Nanobody against an eRF1 domain-containing protein: what each mutation does at the interface

The residue to look at first is a phenylalanine on a helix of the target, because it is the largest aromatic side chain in a patch made mostly of leucines. The target is an eRF1 domain-containing protein, and the binder is a nanobody. All structures and binding effects below are computed, not measured. Residues are numbered sequentially along each chain.

Target sequence: MDLVRIIGENRSERLVILGDKELAPRLGESLPPHLKDRLVGVQSVHQPRELGEMLELALPHFLRAEVREDVDLLSRLKEGVMRGGPATIGEEEVRAMFEQGRVETLILHPRDGDVARAEMHNQLVLIAQDYRTEVAFVDEPGVLDETDGVGALLRW

Starting nanobody: EVQLVESGGGLVQAGDSLRLSCTASGRTSGSIFMAWFRQAPGKEREFVSVIFLPRGRTDYADSVRGRFSISADSAKNTVYLQMNSLKPEDTAVYYCAVLELSQDETTGVYIILVHWGQGTQVTVSS

That phenylalanine is the target's F62. Around it lie the target's L51, M54, L55, A58 and L59, and beside them runs a strand, R14 to G19, with L23 and L27 on its far side. In the starting model, the nanobody's long CDR3 lies along this strand: the backbones of its Y110, I112 and V114 hydrogen-bond with the backbones of the target's L18, V16 and R14. The I112 side chain reaches F62, while V109 and I111 cover L23 and L27. Framework residues add contacts at the edge, such as W116 against the target's L63 and E66. In each round, one or two mutations are made on the parent, meaning the best design so far.

1. The first round makes L101P/Y110R in CDR3, and it is predicted to weaken binding. In the parent, L101 touches the target's L51 and M54; P101 keeps only L51. R110 still pairs with the L18 backbone and still touches M54. Elsewhere, the nanobody's R27 loses its hydrogen bond to the backbone of the target's I6. The smaller greasy contact at 101 probably hurts, but the two mutations are not separated. The parent stays the starting design.

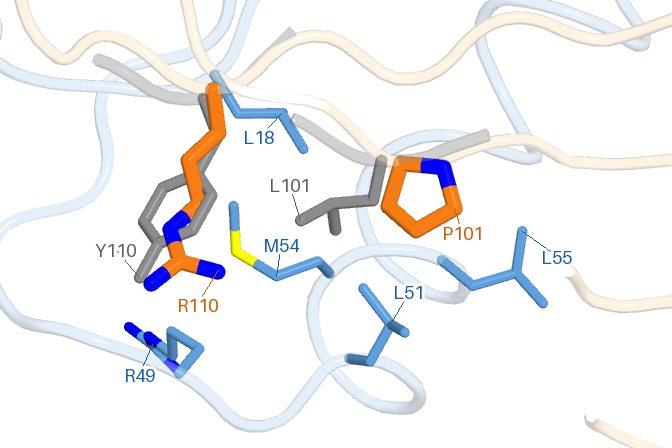
With the old side chains in gray, the new ones in orange and the target in blue, L101P and Y110R are shown near the target's L18, L51 and M54. Throughout, dashed lines are the polar contacts of just the one model drawn; the text counts only contacts that most of the models share.

2. Next comes L99N/Y110F, also in CDR3, and it is much less likely to bind, by the model. L99 has only a faint contact with the target's L55, and Y110 has its backbone pairing with L18 plus contact with M54. The variant gets no reliable placement, so there are no new contacts to compare. Polar asparagine is likely a poor match for a leucine-rich surface, though the pair cannot tell us which mutation matters. The parent is unchanged.

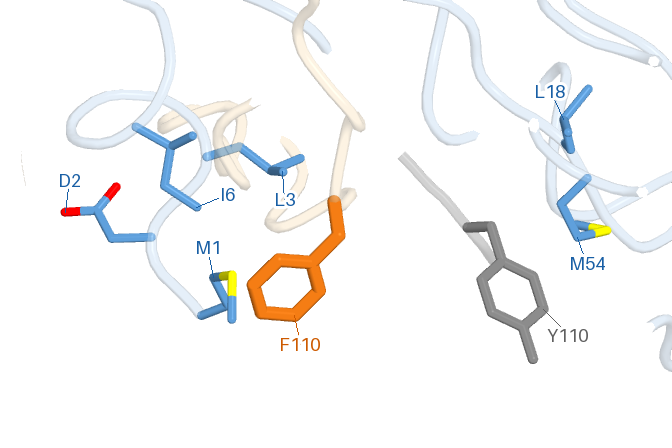
Y110F, laid onto the earlier design's pose, near the target's L3, I6, L18 and M54.

3. This round is a single mutation, L99F, and predicted binding is improved. The leucine hardly reaches L55, whereas F99 rests against both L55 and F62 of the target. Two hydrogen bonds drop out of the model, from the V2 backbone to the target's N10 and from R27 to the I6 backbone. The larger aromatic side chain probably more than repays them by covering more greasy surface. The parent now carries L99F.

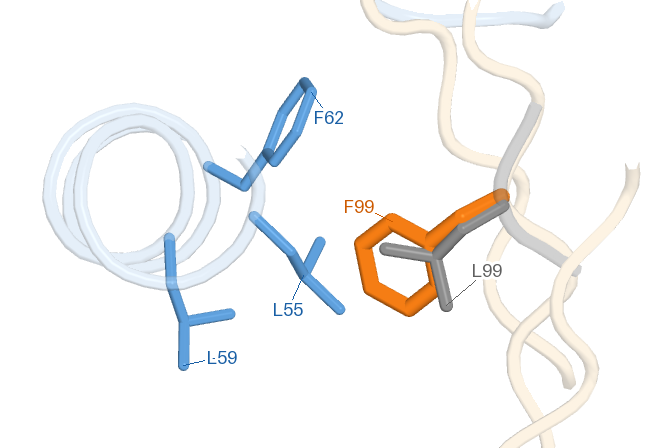
L99F beside the target's L55, L59 and F62.

4. F99L/I111T is predicted to diminish binding, by a wide margin. L99 keeps L55 but gives up F62. I111 sits against the target's I7 and L27, and T111 touches L15 instead. I112 also loses A58, while the Q121 backbone gains a hydrogen bond to N122. Both mutations trim nonpolar surface, a plausible reason for the drop, but the round does not divide the blame. F99 and I111 stay in the parent.

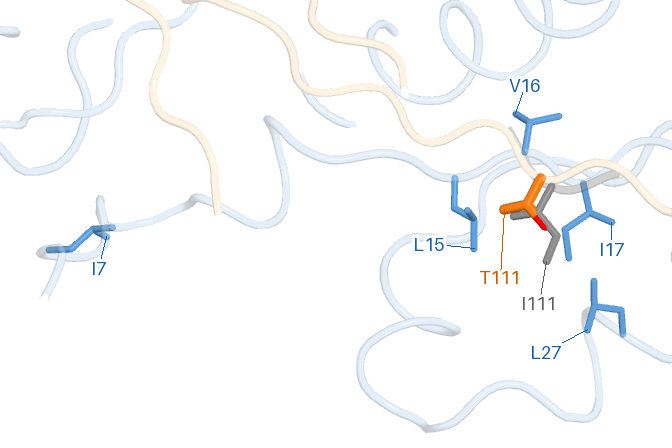
I111T near the target's I7, L15, V16, I17 and L27.

5. F99L returns, this time as F99L/I111L, and the pair is predicted to be strongly deleterious. L99 again loses F62. L111 is still nonpolar and touches the target's L3, L15 and L27, so its own contacts do not look poor. H115 loses a hydrogen bond to S12, while the E6 and Q121 backbones gain hydrogen bonds to Q129 and N122. The contacts do not account for so large a drop. The parent is kept.

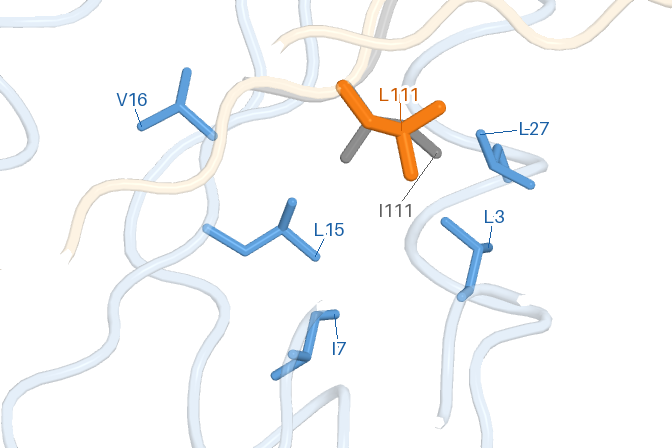
I111L near the target's L3, I7, L15, V16 and L27.

6. V109S/I111D puts two polar side chains into CDR3, and it is predicted to weaken binding severely. V109 lies against the target's L23, A24 and L27, next to I111 on I7 and L27. No trustworthy pose comes out for the variant, so its contacts are unknown. A charged aspartate facing leucine and isoleucine is the likeliest problem, yet the serine could contribute too. The parent does not move.

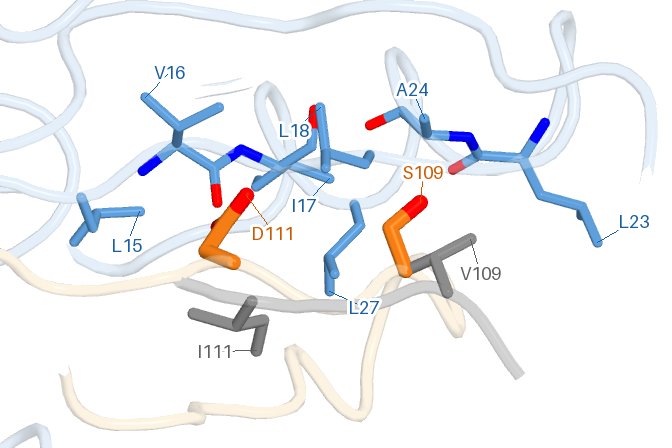
V109S and I111D, laid onto the earlier design's pose, near the target's L15, I17, L23, A24 and L27.

7. I111H tests position 111 alone, and predicted binding is greatly reduced. The isoleucine it replaces touches the target's I7 and L27. Again the model cannot place the variant with confidence, so the new contacts cannot be described. Histidine is more polar than isoleucine, which probably suits this greasy pocket badly. I111 remains in the parent.

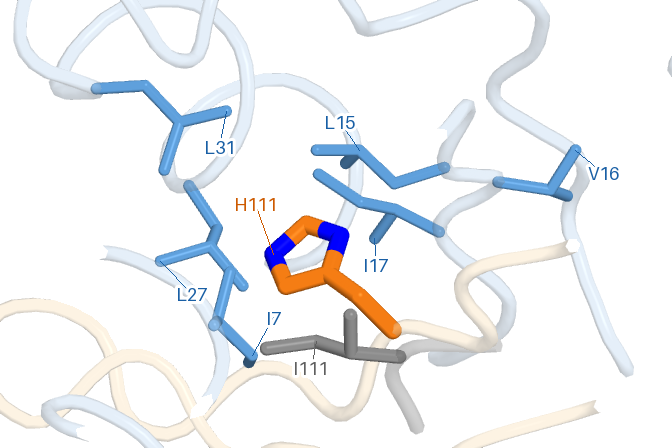
I111H, laid onto the earlier design's pose, near the target's I7, L15, I17, L27 and L31.

8. Y110H is predicted to be neutral. H110 keeps the backbone pairing with the target's L18 and the contact with M54, and gives up only the side-chain touch on L18. Nearby, F52 now meets L51 and L113 meets E13. The preserved backbone pairing may be why the swap costs nothing. With no gain, Y110 stays in the parent.

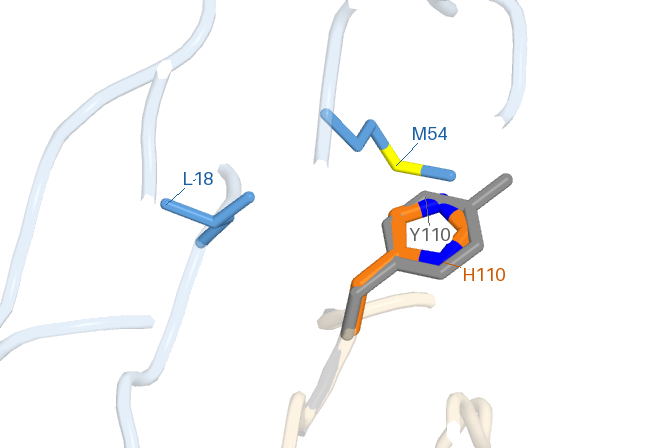
Y110H beside the target's L18 and M54.

9. F33Y/S102V changes CDR1 and CDR3 together, and it is predicted to boost binding. F33 touches the target's L51; Y33 touches L55 instead. S102 has no lasting contact, while V102 reaches L3. One hydrogen bond, from H115 to S12, is lost. Swapping a small polar serine for a nonpolar valine beside a leucine may help, but the round does not isolate it from F33Y. Both mutations join L99F in the parent.

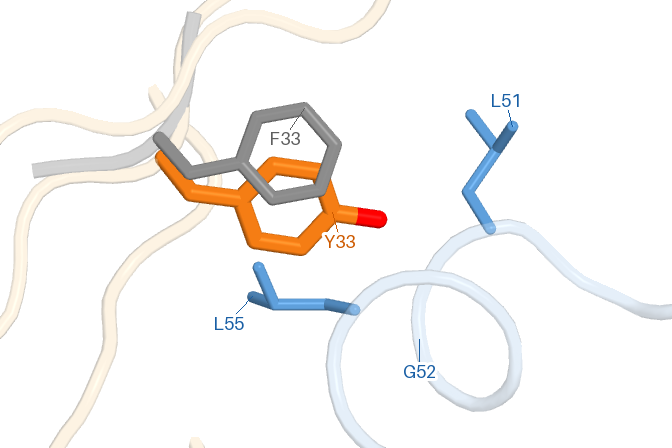
F33Y near the target's L51, G52 and L55.

10. F99L is now tried by itself, and the variant is less likely to bind, by the model. In this parent, F99 touches the target's L55, L59 and F62, and L99 keeps only L55. R45 also loses E66, T107 loses L23, and H115 trades its contact with E13 for a hydrogen bond to S12. The lost aromatic surface is the probable cause. The drop is smaller than in rounds 4 and 5, though the parent has changed since then. F99 stays.

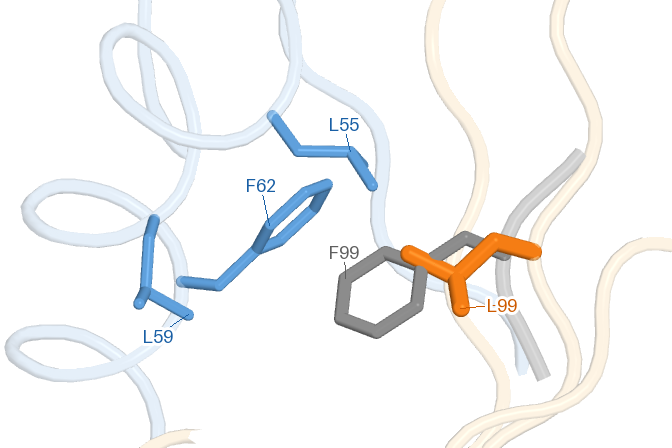
F99L beside the target's L55, L59 and F62.

11. G26N, in CDR1, leaves predicted binding unchanged. Neither glycine nor asparagine has a lasting contact with the target here. A few contacts appear elsewhere, with E1 on N10, V102 on I6, and a hydrogen bond from H115 to S12, but they bring no predicted benefit. A position this far from the target probably has little direct say. The parent keeps G26.

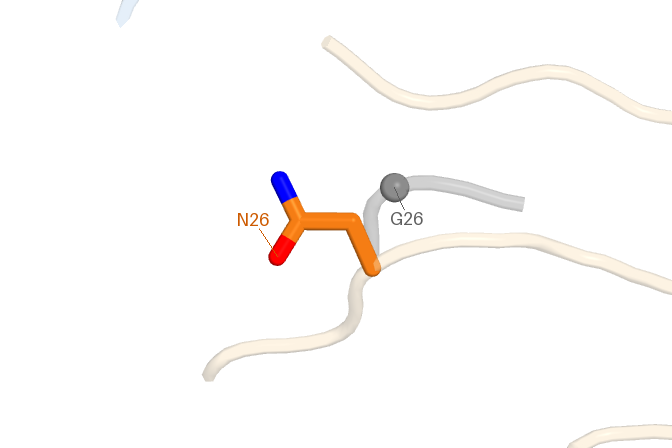
G26N in CDR1, with no target residue close enough to be drawn.

12. I111F is predicted to be neutral. I111 touches the target's L3, I7, L15 and L27; F111 keeps all of these except I7 and adds I17. V109 loses L23, while V2, V102 and V114 each pick up a contact. Phenylalanine is bulkier than isoleucine but just as nonpolar, which may be why the pocket tolerates it. The parent keeps I111.

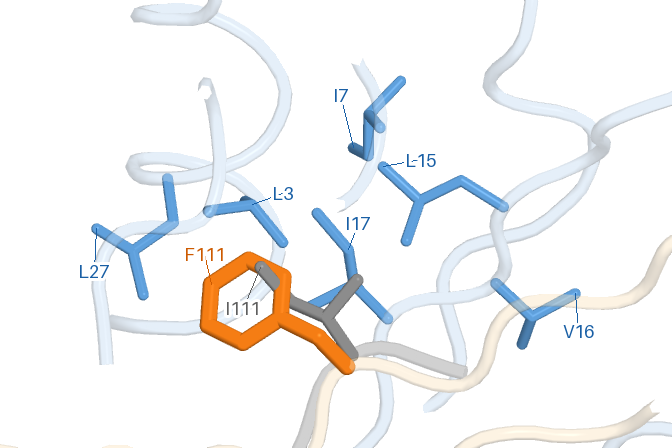
I111F near the target's L3, I7, L15, I17 and L27.

13. Y110V/I112T makes no real difference to predicted binding. V110 keeps its backbone pairing with L18 and its contact with M54, losing L51. T112 keeps its pairing with V16 and its contacts with A58 and F62, but loses L18, M54 and L55. The surviving backbone pairing may offset the smaller side chains, although a cost at one position could also be hidden by a gain at the other. The parent stands.

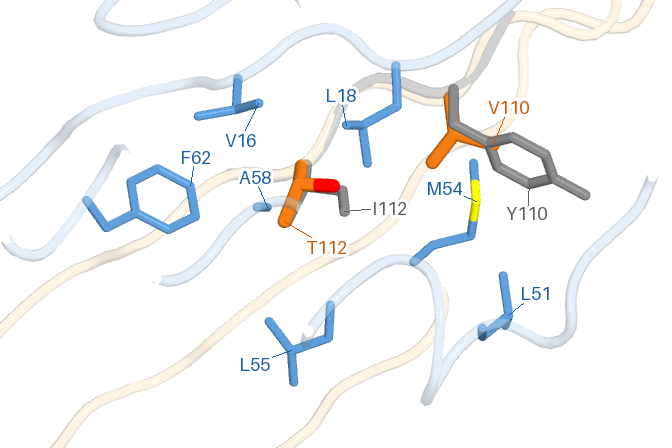
Y110V and I112T near the target's V16, L18, M54, A58 and F62.

14. Y33F/F99L is predicted to be deleterious. F33 touches both L51 and L55, one more than Y33 does in this parent. L99 keeps L55 and loses L59 and F62, and T107 loses L23. F99L alone gives a similar result in round 10, so the smaller side chain at 99 probably explains most of this one. Y33 and F99 remain.

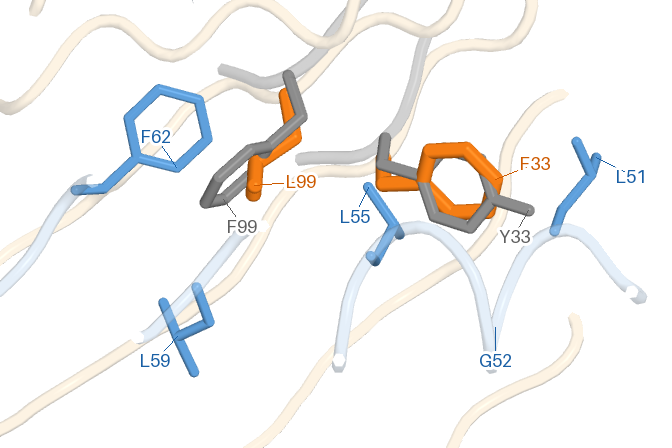
Y33F and F99L near the target's L51, L55, L59 and F62.

15. P54E/E100D pairs a CDR2 mutation with a CDR3 one, and it is predicted to strengthen binding. Position 54 has no lasting contact before or after. E100 sits close to the target's E13, two negative charges together; the shorter D100 does not. V102 gains I6, while I112 loses M54 and L55. Easing that repulsion is a reasonable explanation, but P54E is not tested apart from it. Both mutations enter the parent.

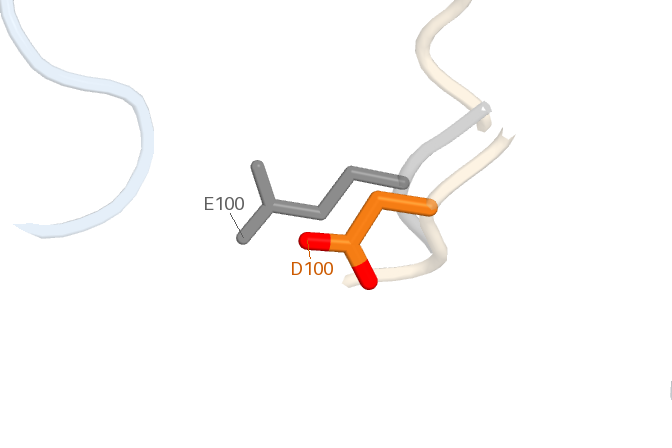
E100D in CDR3, with no target residue close enough to be drawn.

16. Y33F/Y110W is predicted to be neutral. F33 touches L51 and L55 just as Y33 does, and W110 keeps both the backbone pairing with L18 and the contact with M54. F52 gains L51 and I112 regains M54. With the main contacts intact and aromatic residues swapped for aromatic ones, little change is unsurprising. The parent is kept.

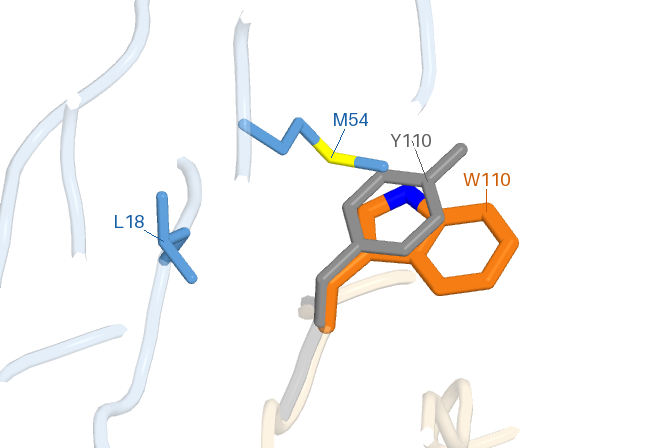
Y110W beside the target's L18 and M54.

The best design overall is therefore the parent from round 15, carrying F33Y, P54E, L99F, E100D and S102V. It is predicted to bind far better than the starting nanobody.

Best design: EVQLVESGGGLVQAGDSLRLSCTASGRTSGSIYMAWFRQAPGKEREFVSVIFLERGRTDYADSVRGRFSISADSAKNTVYLQMNSLKPEDTAVYYCAVFDLVQDETTGVYIILVHWGQGTQVTVSS

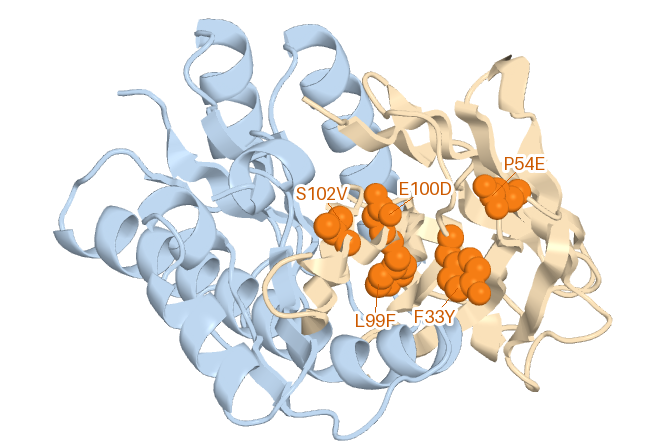
The whole complex, with the target in pale blue, the nanobody in pale orange and the side chains that differ from the start as orange spheres.

What does this target want from a binder? The predictions favor a CDR3 strand that pairs with the target's R14, V16 and L18 and presents nonpolar side chains on both sides. Position 99 wants a large aromatic: phenylalanine covers L55 and F62, and going back to leucine costs predicted binding even when tested alone. Position 111 wants a nonpolar side chain against L3, L15 and L27. Isoleucine and phenylalanine score alike, histidine alone is strongly unfavorable, and leucine, threonine and aspartate were tried only in losing pairs. V109 fills the neighboring spot by L23 and L27, where serine remains unresolved.

Position 110 is more forgiving, since histidine alone is neutral and valine and tryptophan are harmless in their pairs. At 112, threonine is tolerated beside Y110V. Tyrosine and phenylalanine both seem to serve at 33, which hints that S102V matters more in round 9, without proving it. Near the target's E13, avoid placing a glutamate as close as E100 was, though that benefit came together with P54E. Above all, the predictions advise against polar or charged side chains facing the leucine-rich pocket at 111.